Reading an antibody interface with a cupin barrel protein

The target is a Cupin 2 conserved barrel domain-containing protein from Actinomycetes, possibly just one domain of it. Its site combines a charged stretch of helix with nearby loops and strands. Every structure and binding effect described here is predicted, and none has been measured.

Target sequence: MTTNNLYTLADRLLEQAREARAGRASETVRGHGDRLRETVIALLAGQALNDHESPGEATLQVLRGEVRLTVPAGPDGTGGGEAALVAGDRTDIPPMRHGLSADTDAVVLLTVAL

Starting antibody Fv: VH: QVQLQESGPGLVKPSETLSLTCTVSGFSAKNYLIHWVRQAPGKGLEWLGVIFTSGYTFYNTPFTSRLTISVDTSKNQFSLKLSSVTAADTAVYYCARMYKGSLDHWGQGTLVTVSS VL: EIVLTQSPDFQSVTPKEKVTITCRASQSVGKDLHWYQQKPDQSPKLLIKHATRLQSGIPSRFSGSGSGTDFTLTINSLEAEDAATYYCQQSYTRLGTFGQGTKLEIK

A model of the two together, with the target as the first chain:
């Protein structure tokens, strides 16, 4: 049985992001080869993760800071949108392409079920 | 070399709209957050708002009804408009770039005086 | 709404002395607190980022400390060119709040 304190990890990842050229750092806490995957991701303000499609069911929890989850407009310019999320918020990630950006220095937990 | 330069009219009449441009070089406007900050004569720094790379804006509460910040990425330019100005809006206006969470480069500032 | 309160508002200082300036946040901002220097008729310049990290090109006599609600900017062995107004700023929220400023003048 492995126990992680996510807020302690968040602090460490924020320090790592501050040292990194890209302003990002992550750590997989439940992982490779498992059906349930969990990754903690730190983003400094203004940084983003590129759009991509989820391979399965996914959720996002905000541990620190403020982020926005975005869904691009469809081919005809309709649809799309964004949700502003703050620490303590949790949301499902939609099955379509999506992006994540940090409004402040932020840390999130991404959970994916394959 | 990262540079930001504010420009606009130095004098604006009360009730009119203040309009400023921030021209940036040494980086692409589409990749960085730009903040606007002002400073009334003899006073401290007052944060006005920010524009994010997506085009989303967030304004300081007193300005939500009067302030518009925008970007033209093809011109590497940001714009600020403040409507219905009064003498209280007389200030030096700065644009500043956010990099890794802090404002690492600032423009030189431009004084706008609101007077009849 | 986070309020940053600096102390002192004003200080007359002598070259080569150690100077400390404080910034107190009304609620915790973690390490998301930055310090700026503004010389007369100039734009602000970033000195310290994330409470303790010296910005590139800033002399090592400047240092920052603190986390949470209490932060300090220290100038170890003040130089005449350090006469300026110093501001703290929080980035913990999207509202980029500044402190009211601390003005240092040479005695």

Antibody residues carry H: for the heavy chain or L: for the light, numbered sequentially along each. Target residues have no prefix. At the start, the light chain faces the helix at E15, R18 and E19, CDR-H2 meets R68 and D103, and H:K100 reaches the loop at A20. Each design is built on the running best and compared with it.

What does H:L33M do in CDR-H1? It scores far above the start and becomes the running best. Methionine rests against G46 as leucine did, while H:K100 gains a hydrogen bond to the R21 backbone, L:R53 adds packing against E19, and L:R94 loses its salt bridge to D103. The flexible, unbranched side chain may let the whole interface settle differently.

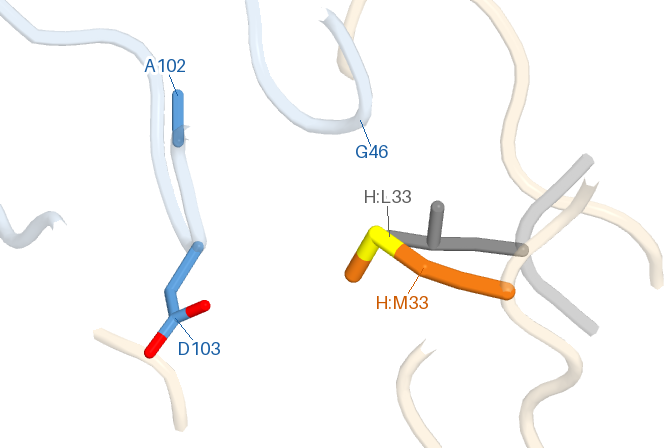
H:L33M near G46, A102 and D103, with the old side chain gray, the new one orange and target residues blue. Here and below, any dashes link polar atoms that lie close in one sampled model; the text counts only contacts that most of the models share.

How do L:D32H and L:H50E fare together? The modelled interaction gets much weaker. L:D32 had a salt bridge with R18, and L:H50 a hydrogen bond to D105. The variant has no reliable pose, but losing that bridge and placing a glutamate beside acidic D105 could both contribute.

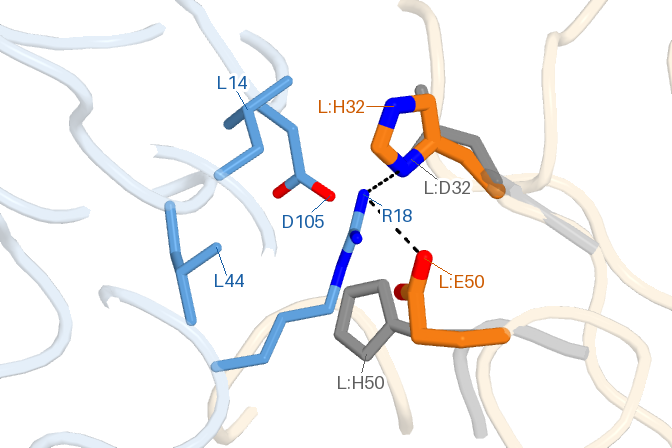
L:D32H and L:H50E near target R18, L44 and D105.

What about H:K100L in CDR-H3? It scores far below the running best, and its placement is uncertain. Lysine bonded to the backbone of A20 and R21 while lying against R21, G23 and L44. Leucine offers hydrocarbon but no side-chain hydrogen-bond donor, which probably explains the drop.

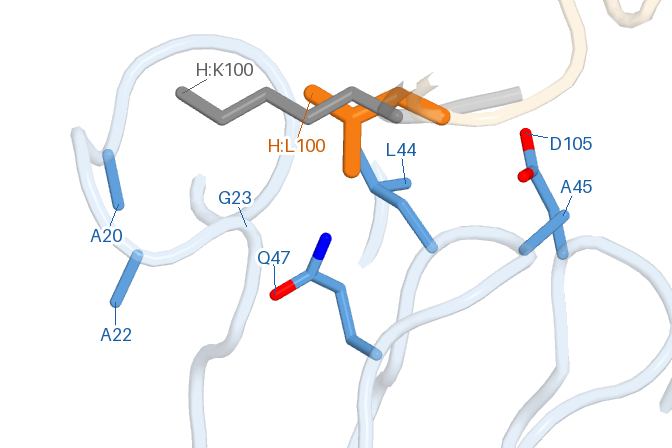
H:K100L laid onto the earlier pose, near target A20, G23 and L44.

Does L:G30Y in CDR-L1 make a difference? It scores about level, so the running best stays. Glycine had no steady contact, whereas tyrosine leans on R64. An added contact need not bring a predicted gain.

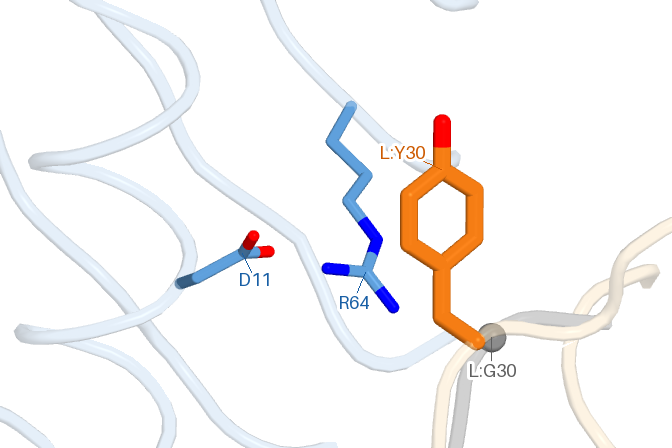
L:G30Y near target D11 and R64.

What follows from pairing H:Y56Q with L:T93K? The design is inferior by the score. Glutamine lies against R68 as tyrosine did, and lysine, like threonine, only grazes E66 and T104. H:F52 adds contact with R68 and L:R94 regains its D103 salt bridge, so the contacts do not explain the decline.

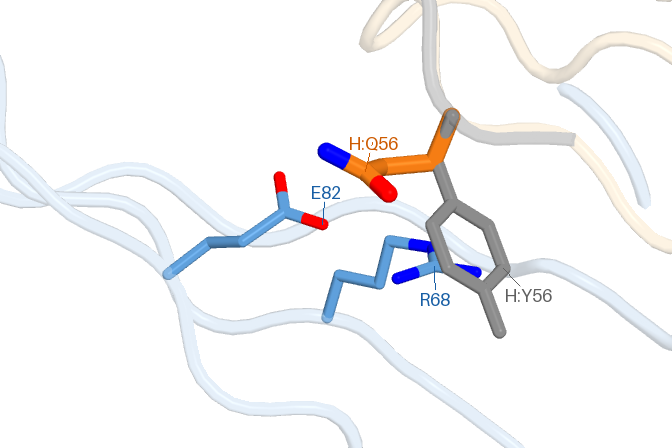
H:Y56Q near target R68 and E82.

And H:Y56K with H:Y99F? The modelled interaction gets far weaker, with no dependable pose. H:Y56 rested against R68, while H:Y99 only brushed R21. Repulsion between the new lysine and R68 is plausible, though this pair alone cannot separate the mutations.

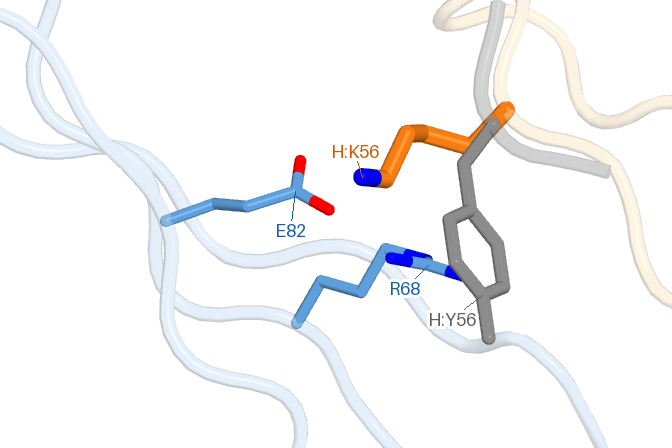
H:Y56K near target R68 and E82.

What if H:Y99F comes with L:D32T instead? The score hardly moves, and neither is kept. Phenylalanine skims Q47. Threonine gives up the R18 salt bridge but also removes a negative charge beside D105, effects that may cancel, while L:H50 shifts its hydrogen bond from D105 to R18. Since H:Y99F is tolerated here, H:Y56K looks the likelier cause of the previous drop.

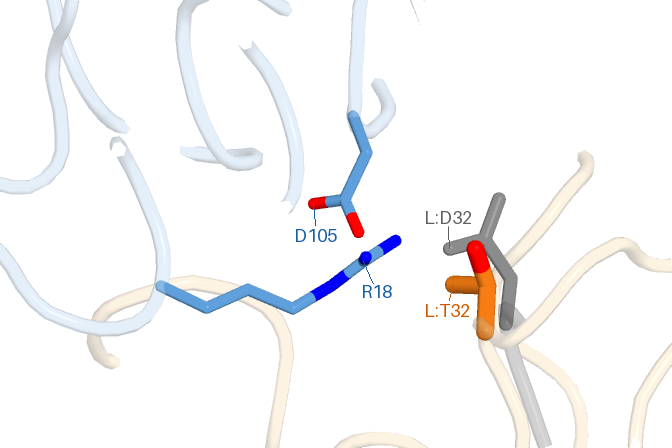
L:D32T near target R18 and D105.

How does H:Y56S combine with L:G30Y? The design is superior by the score, and both mutations enter the running best. Serine replaces ring packing against R68 with hydrogen bonds to R68 and E82, and L:Y30 again meets R64. Because L:G30Y alone changed little, the gain probably comes from serine, whose small hydroxyl-bearing side chain can partner both charges.

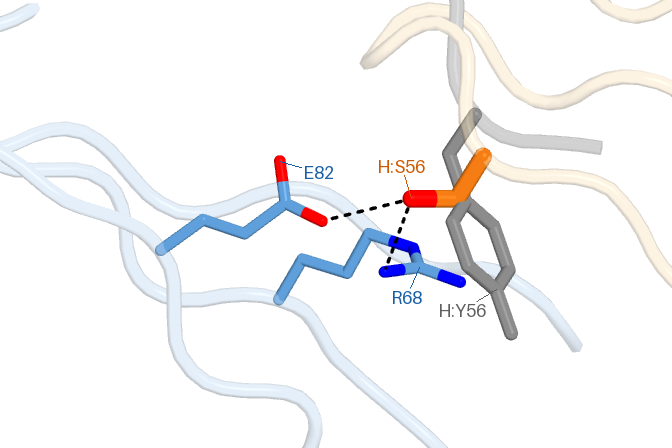
H:Y56S near target R68 and E82.

What happens with L:H50Q alone in CDR-L2? It scores far below the running best. Glutamine preserves histidine's contact with R18 but loses the hydrogen bond to D105. Being polar is apparently not enough here, and the ring's shape and bonding geometry may both matter.

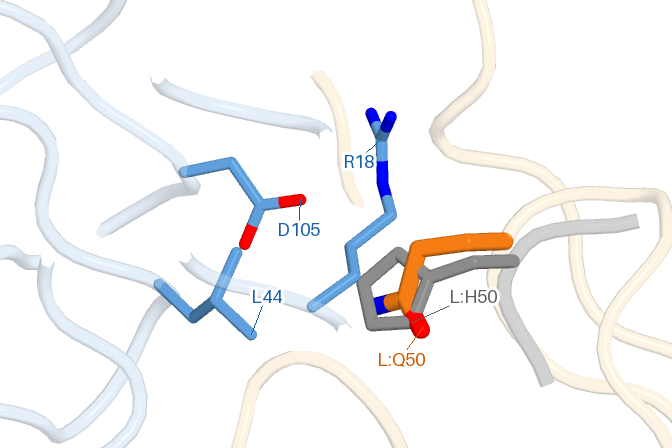
L:H50Q near target R18, L44 and D105.

Where do H:S54R and H:K100Q lead? The modelled interaction gets much weaker, and no clear pose emerges. H:S54 sat at the fringe of R68 and E82, where arginine could crowd the site or repel R68. Glutamine lacks the charge and reach that lysine brought to the A20 and R21 backbone. Either could be responsible.

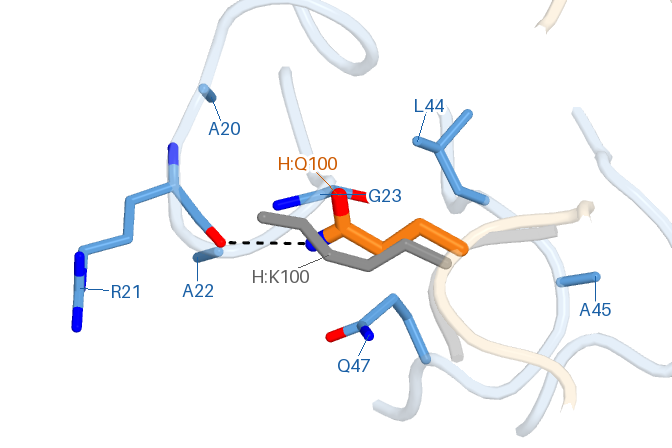
H:K100Q near target A20, R21, G23 and L44.

What does reversing a charge with H:K100E do? The design is far inferior by the score and cannot be placed reliably. Backbone carbonyls, lysine's likely partners at A20 and R21, need hydrogen-bond donors. A charged glutamate supplies none and may repel those oxygens.

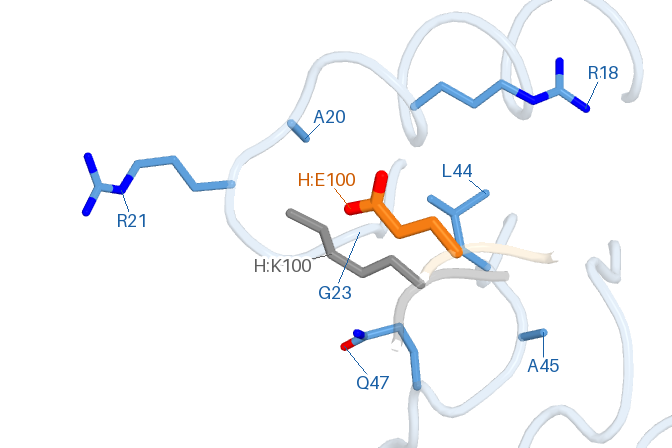
H:K100E near target R18, A20, R21 and L44.

What about L:Y30L together with L:R53Y? The modelled interaction gets stronger, and this becomes the running best. Leucine maintains the contact with R64. L:R53 had bonded to the R18 backbone and lain against R18 and E19, whereas tyrosine hydrogen-bonds to E15 and E19 and nestles against all three helix residues. That broader fit may explain the gain, although neither mutation is tested alone.

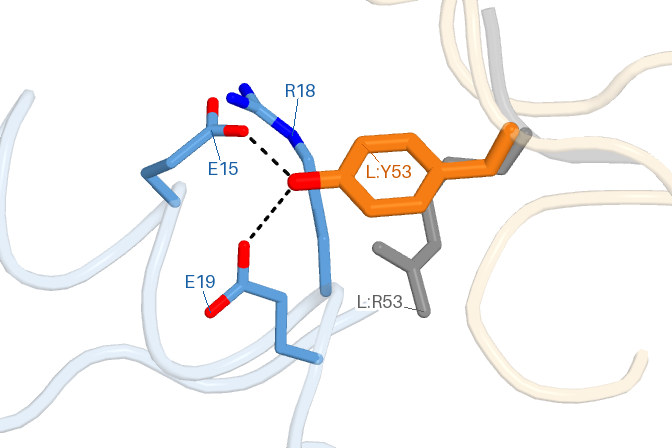
L:R53Y near target E15, R18 and E19.

How do H:F52R and H:K100Q compare? They score far below the running best. Arginine keeps phenylalanine's contact with D103 and adds a salt bridge, but brings positive charge close to R68. Glutamine retains the bond to the R21 backbone while losing A20 and G23, and H:S56 loses its bond to E82. The new bridge seems unable to offset these combined costs.

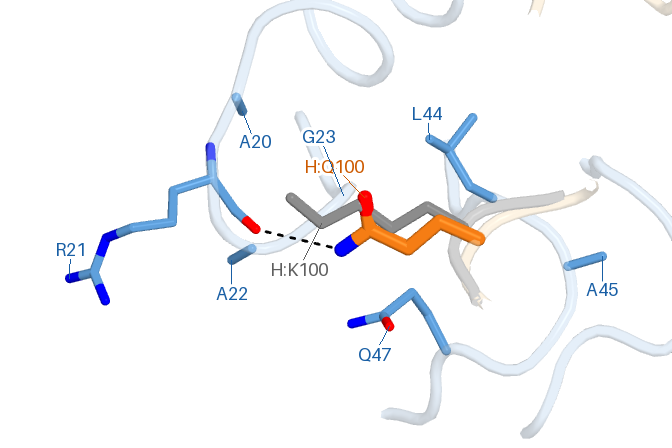
H:K100Q near target A20, R21, L44 and A45.

What comes of H:S54K with L:H50Y? The design is far inferior by the score. Lysine makes only glancing contact with E82, much as serine did. Tyrosine preserves histidine's R18 contact and D105 hydrogen bond and also presses against D105, while L:Y53 loses its packing with R18. The larger ring may disturb its neighbour, but the contacts hardly account for so large a drop.

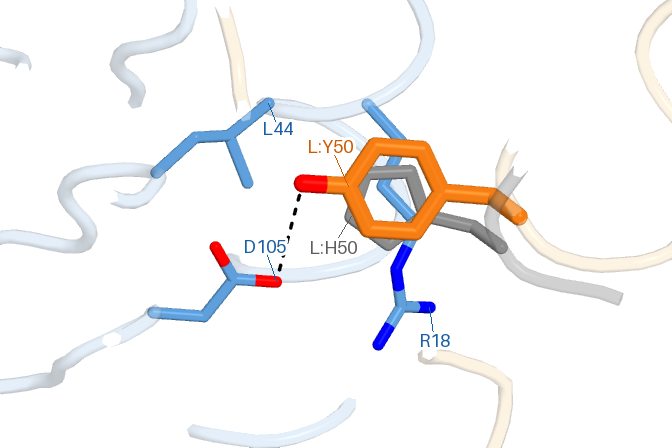
L:H50Y near target R18, L44 and D105.

What does adding a side chain through H:G101L do? The modelled interaction gets far weaker, leaving no trustworthy pose. Glycine's backbone hydrogen-bonded to the backbone of A45. Leucine probably obstructs that close approach or changes the shape of CDR-H3.

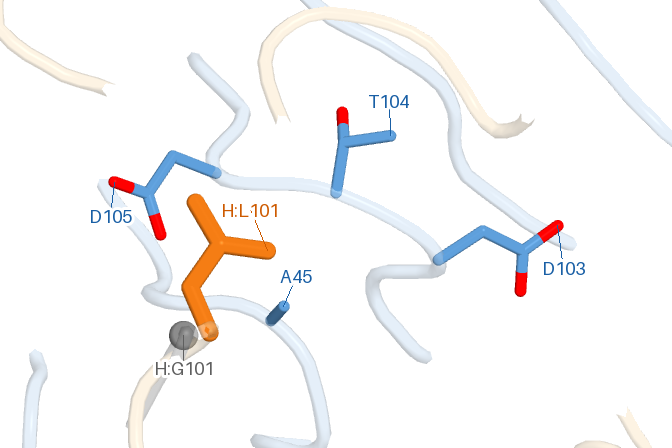
H:G101L near target A45, D103, T104 and D105.

And H:M33K with L:Y53H? The pair scores far below the running best, with its placement unresolved. Methionine by now lay lightly against A45, G46, A102 and D103, where lysine might bury a charge. Histidine may be too short to reproduce tyrosine's bonds to E15 and E19. Their separate effects are unknown.

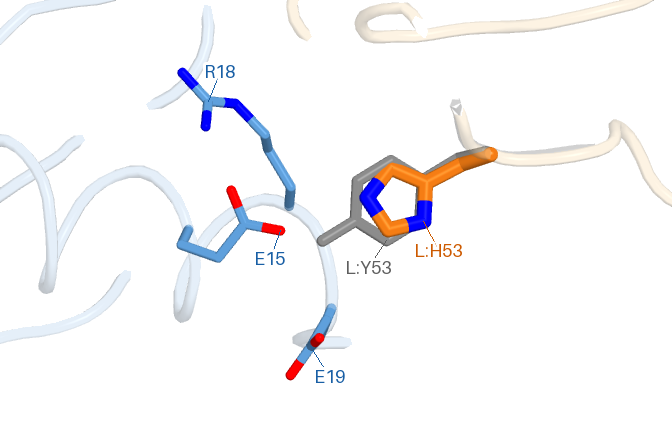
L:Y53H laid onto the earlier pose, near target E15, R18 and E19.

The best design overall carries H:L33M, H:Y56S, L:G30L and L:R53Y. It scores far above the start, and its interface is predicted with confidence.

Final sequence: VH: QVQLQESGPGLVKPSETLSLTCTVSGFSAKNYMIHWVRQAPGKGLEWLGVIFTSGSTFYNTPFTSRLTISVDTSKNQFSLKLSSVTAADTAVYYCARMYKGSLDHWGQGTLVTVSS VL: EIVLTQSPDFQSVTPKEKVTITCRASQSVLKDLHWYQQKPDQSPKLLIKHATYLQSGIPSRFSGSGSGTDFTLTINSLEAEDAATYYCQQSYTRLGTFGQGTKLEIK

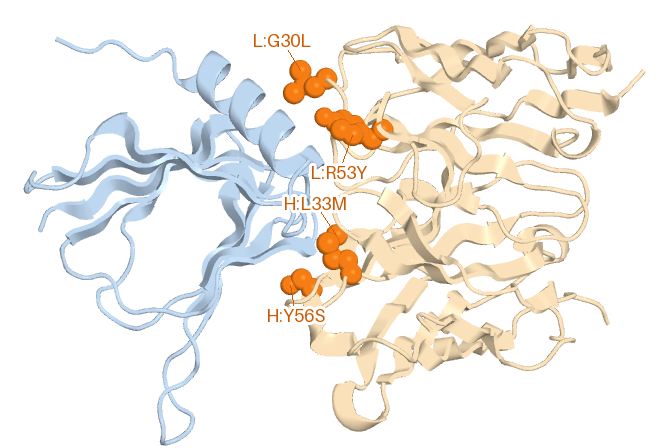
The final complex, with the target pale blue, the antibody pale orange and side chains that differ from the start as orange spheres.

For this target, the predictions favor a CDR-H3 that grips backbone: lysine at H:100 for A20 and R21, and glycine at H:101 against A45. They favor flexible, uncharged methionine at H:33 and a small hydroxyl at H:56 for R68 and E82, with H:F52 retained against D103. On the light chain, they favor histidine at L:50 between R18 and D105 and, as a pair, tyrosine at L:53 along the helix and leucine at L:30 against R64. L:R94 supplies a salt bridge to E66 but is never varied, while the bridge from L:D32 appears dispensable when threonine takes its place.

The predictions argue against replacing H:K100, enlarging H:G101 or exchanging L:H50. They also suggest avoiding new positive charges at H:52, H:54 and H:56 near R68, although each of those is seen only alongside another mutation.